Sequence variants of a minibinder against 3-deoxy-manno-octulosonate cytidylyltransferase

The target was 3-deoxy-manno-octulosonate cytidylyltransferase from Alphaproteobacteria.

Target sequence: MLTDSALASGSDRVHAALAEVDPNGAHDVVINLQGDLPLIEPSSLTAVLKPLEDPAFDIGTLAAPVTSEAERDASQVVKIACAFGEDAVTRALYFSRLPIPWGEGPHWHHVGVYAWRRHALERFVSLAPSALERRESLEQLRALEAGMTIGCARIDHAPQGVDTPADLEHVRGLV

Starting binder sequence: MSRLEREVEEFADNFDEVVETLEDAPDFSEEQREELKEILAKRLKEILEELARGSDRKFALAIDGGEFIIPIDNPEDFLN

Folding the sequences together gives this model.
């Protein structure tokens, strides 16, 4: 279903669309592909549901390892402060356009896919944009500032978008 | 026509509005845009099949920040 392009934000748009397609609340989770990630691997979408198997998490998202200094330092790449250890899912402690955490160790590339419990999305859209959200230009920080919990699942690679004809040539071989 | 086929066809029919972020890539020819549409439609089919196999719960898939939304209310409708 195509949604109304006049809606203010991606989360607001998803909320309004969900109310239209599921007015009775039968769908208790929504997966939101934020940004230009049309070629995300299907297994990554099942991975984003994994954090929501734990009732302690309100929201699920994805983390892929950062593999270069250019990726680490790029402000358009969002880094997640989190500690997986041996687990496939862990709590996302913060998100920043700067490389966090400081020190030696792995950095994690936030992949802009979210799985929302319906009640969490409803609460989220009722909140005003928050201070850290505005400072970082990262909408998910509103959730953290409100005390909501975000779990992230580990995936092997950040997906590639299609922005140029060269990108199209690359993805032609994937399908 | 299966539910899967209907959802993929609806995405393809609304391609330009769903992937408006390609507006920042004006170098695409009309033939390249059509090819991208076919690639994305094929990928959407794979995504819906994987999600249907992977979960018994009812959920919705929102694409491109909610420009397009697909409720998955009965996974069996998406499996061949």
């Amino acid at each position: 279903m195509l949604t109304d392009s006049a809606l203010a934000s991606g989360s607001d748009r998803v909320h309004a669309a969900l109310a239209e397609v599921d007015p009775n609340g039968a769908h208790d989770v929504v997966i939101n592909l934020q940004g230009d990630l049309p070629l995300i691997e299907p297994s990554s979408l099942t991975a984003v549901l994994k954090p929501l198997e734990d009732p302690a998490f309100d929201i699920g998202t994805l983390a892929a390892p950062v593999t270069s200094e250019a990726e680490r330092d790029a402000s358009q790449v969002v880094k997640i402060a989190c500690a997986f250890g041996e687990d496939a899912v862990t709590r996302a402690l913060y998100f920043s356009r700067l490389p966090i955490p400081w020190g030696e160790g792995p950095h994690w590339h936030h992949v802009g896919v979210y799985a929302w419990r319906r009640h969490a999305l409803e609460r989220f859209v009722s909140l005003a944009p928050s201070a850290l959200e505005r400072r970082e230009s990262l909408e998910q920080l509103r959730a953290l500032e409100a005390g909501m919990t975000i779990g992230c699942a580990r995936i092997d690679h950040a997906p590639q978008g299609v922005d140029t004809p060269a990108d199209l040539e690359h993805v032609r071989g994937l399908v | 026509m299966s539910r899967l086929e209907r959802e993929v066809e609806e995405f393809a029919d609304n391609f330009d509005e769903v992937v408006e972020t390609l507006e920042d890539a004006p170098d695409f020819s009309e033939e390249q845009r059509e090819e991208l549409k076919e690639i994305l439609a094929k990928r959407l089919k794979e995504i819906l099949e994987e999600l249907a196999r992977g979960s018994d719960r009812k959920f919705a898939l929102a694409i491109d920040g909610g420009e397009f939304i697909i409720p998955i209310d009965n996974p069996e409708d998406f499996l061949n």

All structures and outcomes described here are predictions from a structural model and have not been verified by measurement.

The first candidate combined the binder mutations Arg57 to Ala and Asp73 to Ser. Predicted binding was essentially unchanged. Ala57 removed a like charge near target Arg117 but gave up contact with target Val29, while Ser73 hydrogen-bonded to target His27. These loop changes may have offset each other.

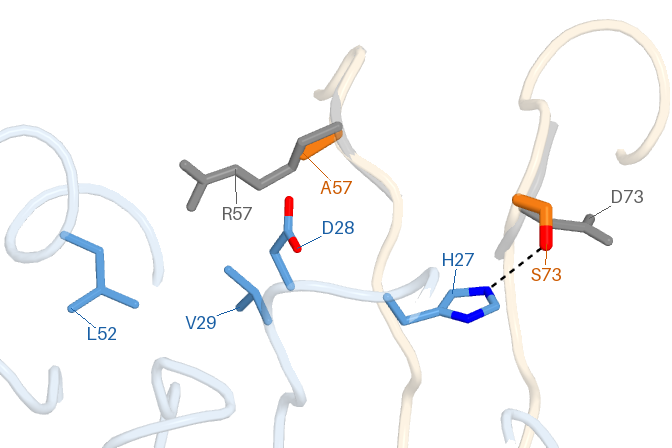
Arg57 to Ala and Asp73 to Ser (old side chains gray, new orange), with target His27 and Val29 (blue). Only one of the repeated predictions is pictured each time, with dashes for its possible hydrogen bonds; only those that persist from model to model count as bonds in the text.

The variant with Val18 to Met and Glu46 to Lys was predicted to bind about as tightly as the parent sequence, the best design so far. Both helical positions at most grazed the target before and after, which probably explained why even a charge reversal was tolerated.

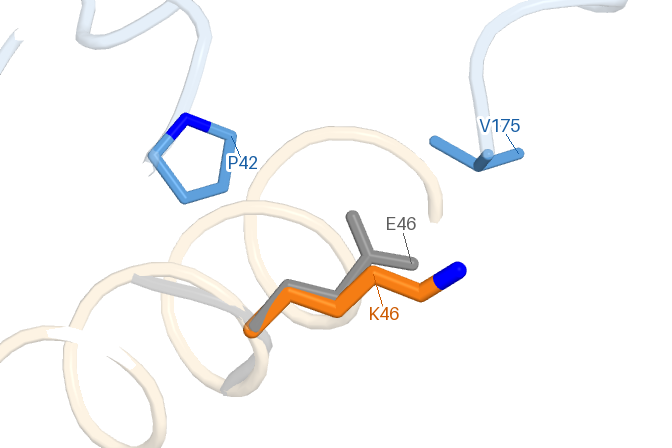
Glu46 to Lys, with target Pro42 and Val175.

Next came Phe28 to Leu. The computed verdict was an equivalent binder. The smaller loop residue kept target Pro165 but lost target Thr164 and Leu168, contacts that appeared dispensable in this background.

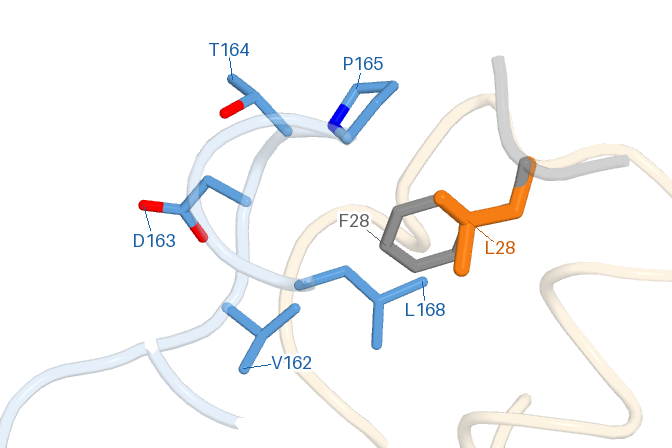
Phe28 to Leu, with target Thr164, Pro165 and Leu168.

Another candidate paired Ile47 to Met with Arg57 to Ala. It made little difference to predicted binding. In the second helix, Met47 retained target Pro42 and Leu45 and also reached target Ile40, while Ala57 again lost target Val29.

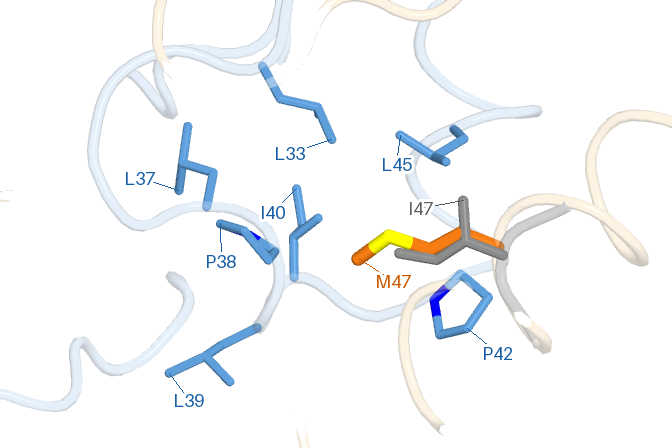
Ile47 to Met, with target Ile40, Pro42 and Leu45.

The variant with Leu22 to Met and Leu51 to Phe roughly matched the parent sequence in modelled affinity. Loop residue 22 stayed peripheral. Phe51 added target Leu49 to a largely hydrophobic patch that leucine apparently already covered adequately.

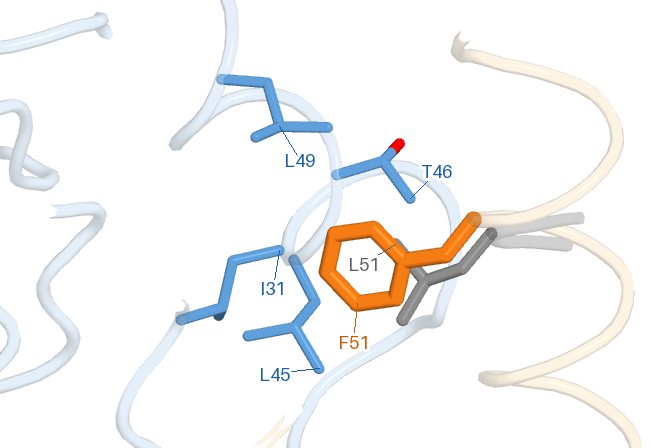
Leu51 to Phe, with target Ile31, Leu45, Thr46 and Leu49.

For Asp27 to Phe with Asp73 to Gly, the prediction was a comparable binder. Despite its size, Phe27 only brushed target Pro165, against which the aspartate had rested. Residue 73 remained at the margin of target His27.

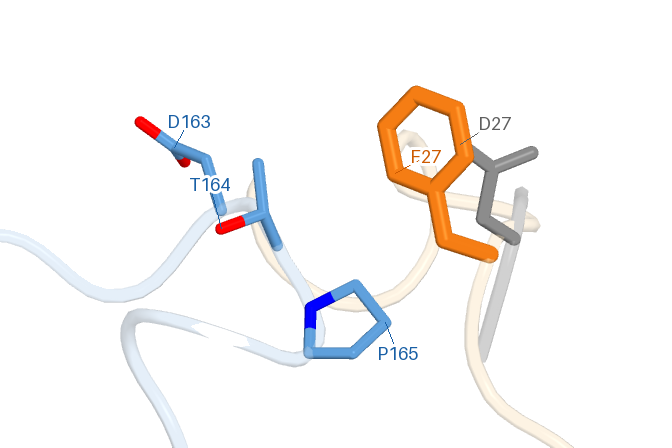
Asp27 to Phe, with target Pro165.

The next mutation was Asp64 to Gly. It helped predicted binding and was carried forward. In this loop between the binder's strands, residues 64 and 65 lost backbone hydrogen bonds to target Leu33, while binder Arg43 gained a bond to the backbone of target Ile40. Glycine's conformational freedom may have let the binder settle better, but the local contacts did not explain the gain.

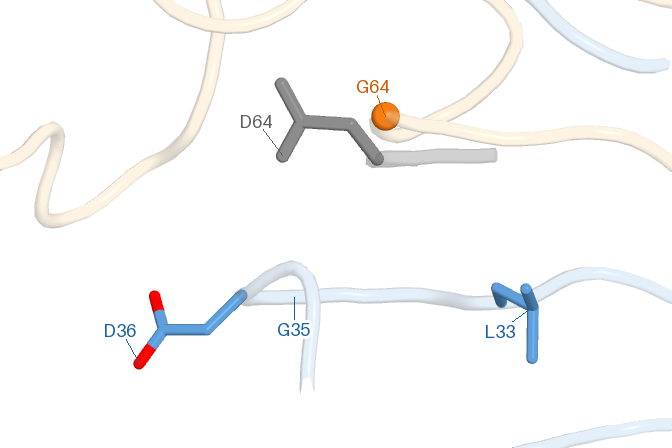
Asp64 to Gly, with target Leu33, Gly35 and Asp36.

The Gly66 to Val variant was predicted to bind less tightly than the new parent sequence. Valine kept the backbone bond to target Thr3 and added packing against target Gly10, Arg13 and Val14, but binder Leu51 and Phe68 lost contacts. A branched side chain may have strained the loop.

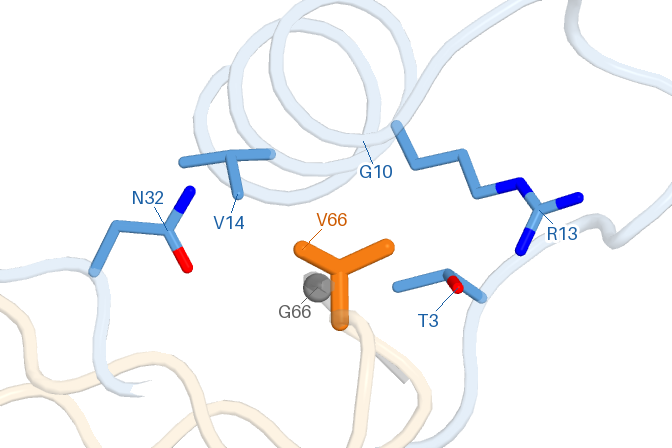
Gly66 to Val, with target Gly10, Arg13 and Val14.

Phe59 to Tyr, in the first strand, yielded a computationally equivalent binder. The ring stayed against target Val29 and exchanged target Ile31 for Leu49, with no evident benefit from the hydroxyl.

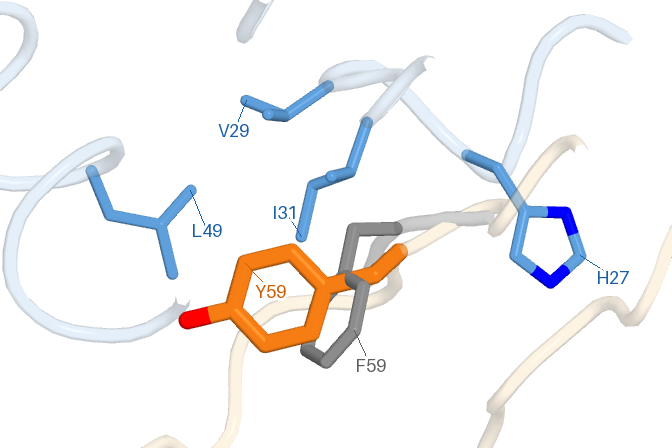
Phe59 to Tyr, with target Val29, Ile31 and Leu49.

The following candidate carried Leu40 to Trp in the second helix. It greatly strengthened predicted binding and became the parent sequence. Leucine had rested on target Leu37 alone, whereas tryptophan spanned target Leu33, Gly35, Leu37 and Pro38 and hydrogen-bonded to the Gly35 backbone. The indole probably suited this site by offering both a broad nonpolar face and an NH donor.

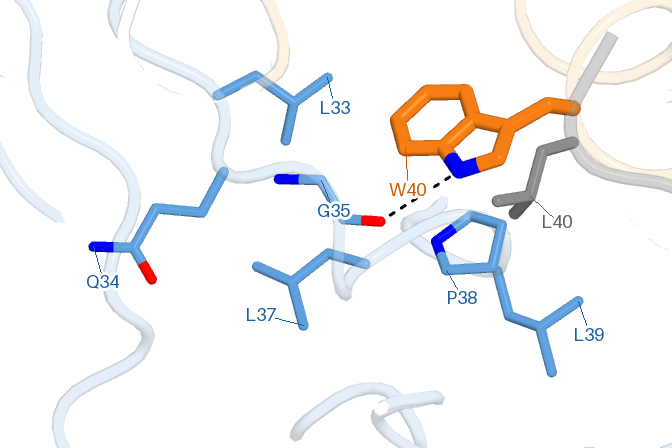
Leu40 to Trp, with target Leu33, Gly35, Leu37 and Pro38.

The Leu61 to Asn variant was expected to bind more weakly than the parent sequence. Leucine in the first strand had lain against target Ile31 and Leu33, while asparagine scarcely reached the former. A polar amide was presumably a poor partner for these aliphatic side chains.

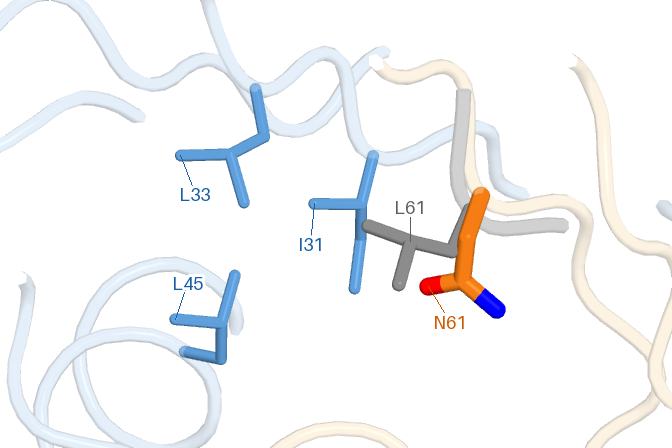
Leu61 to Asn, with target Ile31 and Leu33.

Leu22 to Tyr was then combined with Glu35 to Asp. The computed verdict was an impaired binder. Tyr22 stayed on target Gly35 and Asp36 and added a hydrogen bond to the Gly35 backbone. The shorter Asp35 kept the salt bridge to target Arg172 but lost target Leu168. Either tyrosine's bulk or aspartate's lesser reach and helix propensity could have been responsible.

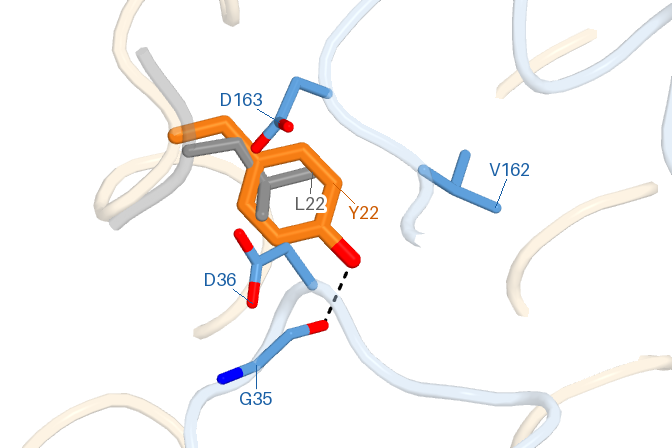
Leu22 to Tyr, with target Gly35 and Asp36.

A further candidate carried Phe68 to Tyr in the second strand. Predicted binding hardly changed, although tyrosine added a hydrogen bond to the backbone of target Met1 and contact with target Leu2. Chain termini are often mobile, which may have limited the benefit.

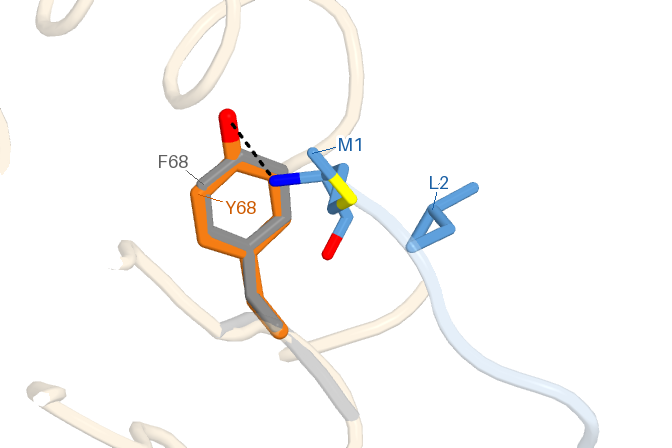
Phe68 to Tyr, with target Met1 and Leu2.

The variant with Glu10 to Asp and Glu67 to Ala was predicted to bind more tightly than the parent sequence, and both mutations were retained. In the first helix, residue 10 lost a marginal contact with target Met1. In the second strand, residue 67 lost its salt bridge to target Arg13 and backbone bond to target Thr3. These losses did not explain the improvement, and neither mutation was tested alone.

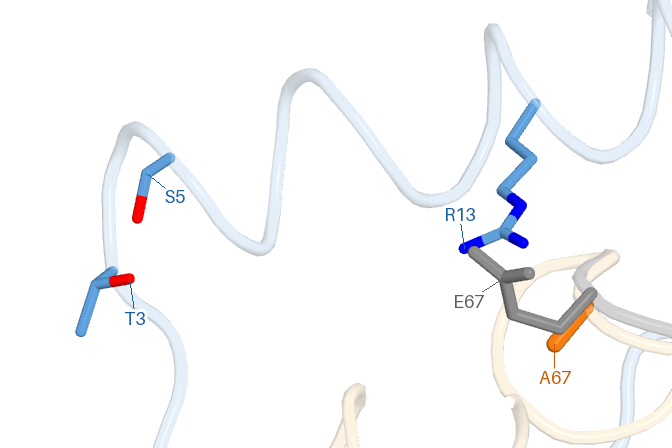
Glu67 to Ala, with target Thr3 and Arg13.

For Phe59 to Ile, the prediction was an equivalent binder. Both side chains contacted target Val29, Ile31 and Leu49, suggesting that hydrophobic bulk sufficed without an aromatic ring.

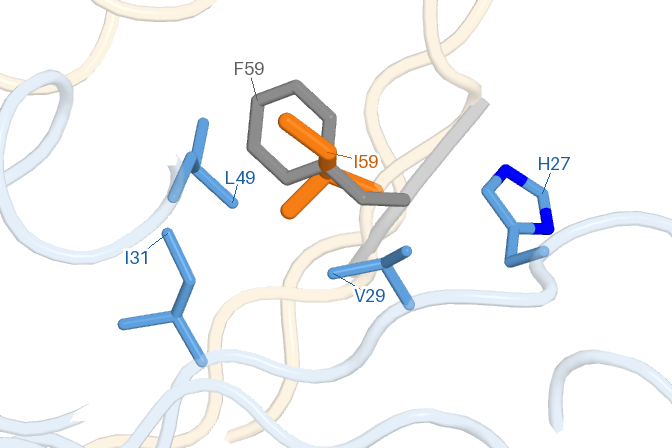
Phe59 to Ile, with target Val29, Ile31 and Leu49.

Phe28 to Leu was next paired with Trp40 to Tyr. This severely weakened predicted binding. Tyr40 kept target Leu37 and Pro38 but lost target Leu33 and Gly35, including the hydrogen bond. Leu28 withdrew from target Asp163, Thr164 and Pro165 and only skimmed target Leu168. Because Phe28 to Leu had been neutral alone, losing tryptophan was the likelier cause, although that earlier test used a different parent sequence.

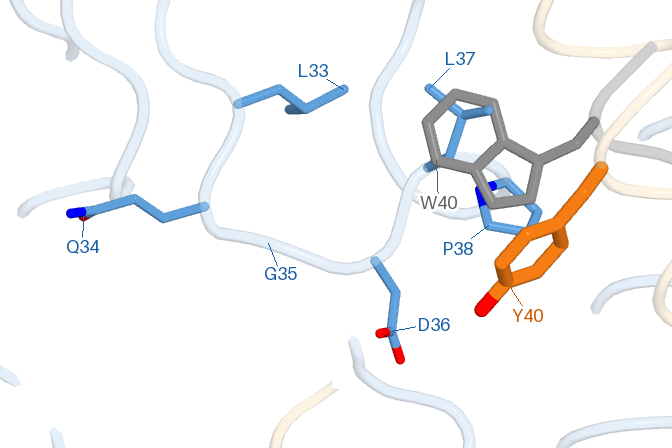
Trp40 to Tyr, with target Leu33, Gly35, Leu37 and Pro38.

The Ala62 to Ser variant had about the same modelled affinity as the parent sequence. Serine preserved the backbone pairing with target Ile31 and Leu33 and added a hydrogen bond to target Asn32, which perhaps only repaid the cost of desolvating the hydroxyl.

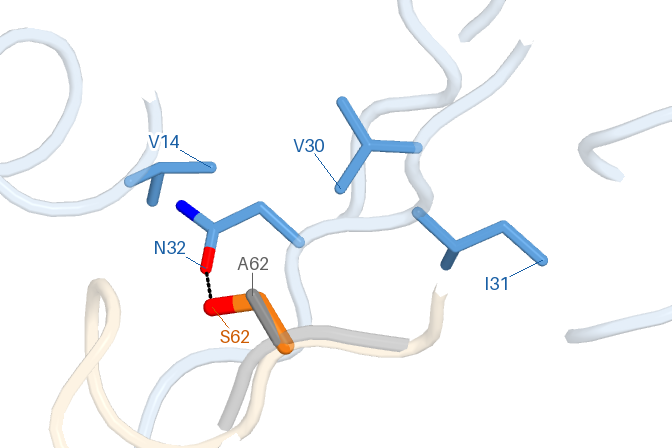
Ala62 to Ser, with target Val14, Ile31 and Asn32.

Gly54 to Tyr, in the second helix, gave a binder predicted to be comparable. Glycine had hardly met target Thr46, whereas tyrosine lay against target Thr46 and Leu49 and hydrogen-bonded to target Glu53. The contacts did not reveal why this brought no advantage.

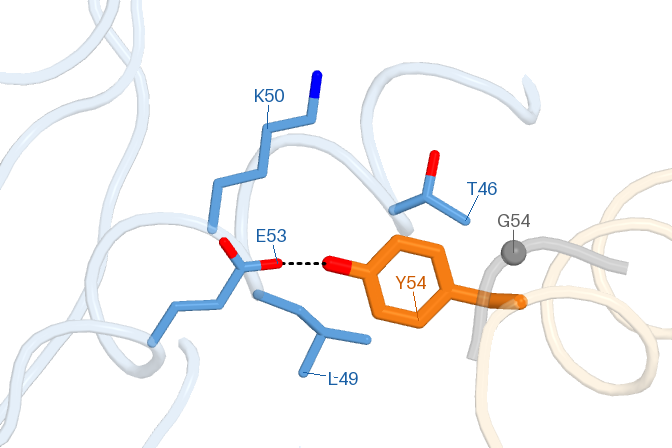
Gly54 to Tyr, with target Thr46, Leu49 and Glu53.

The best design overall carried Glu10 to Asp, Leu40 to Trp, Asp64 to Gly and Glu67 to Ala. It was predicted to bind far better than the starting sequence, with a confidently modelled interface.

Final binder sequence: MSRLEREVEDFADNFDEVVETLEDAPDFSEEQREELKEIWAKRLKEILEELARGSDRKFALAIGGGAFIIPIDNPEDFLN

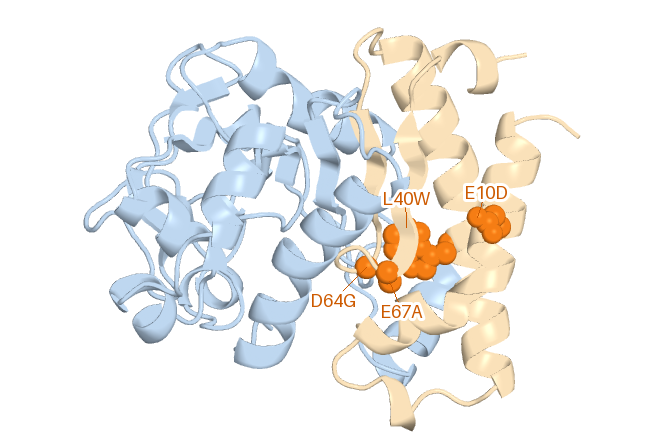
The final complex, with the target pale blue, the binder pale orange and side chains that differ from the start as orange spheres.

Overall, the predictions favored a binder that paired its first strand, through Ala60 and Ala62, with the backbone of target Val29, Ile31 and Leu33, and covered the adjoining hydrophobic surface. The strongest preference was for tryptophan at binder position 40, packed against the target's Leu33 to Pro38 segment and bonded to its backbone. Leucine was preferred to asparagine at binder position 61, while positions 47, 51 and 59 accepted other bulky, mainly nonpolar residues. Glycine was favored at binder loop positions 64 and 66, as was Asp10 together with Ala67.

The predictions argued against valine at binder position 66, Tyr22 with Asp35, and especially Tyr40 with Leu28. Extra hydrogen bonds from binder positions 54, 62 and 68 were tolerated but brought no computed gain.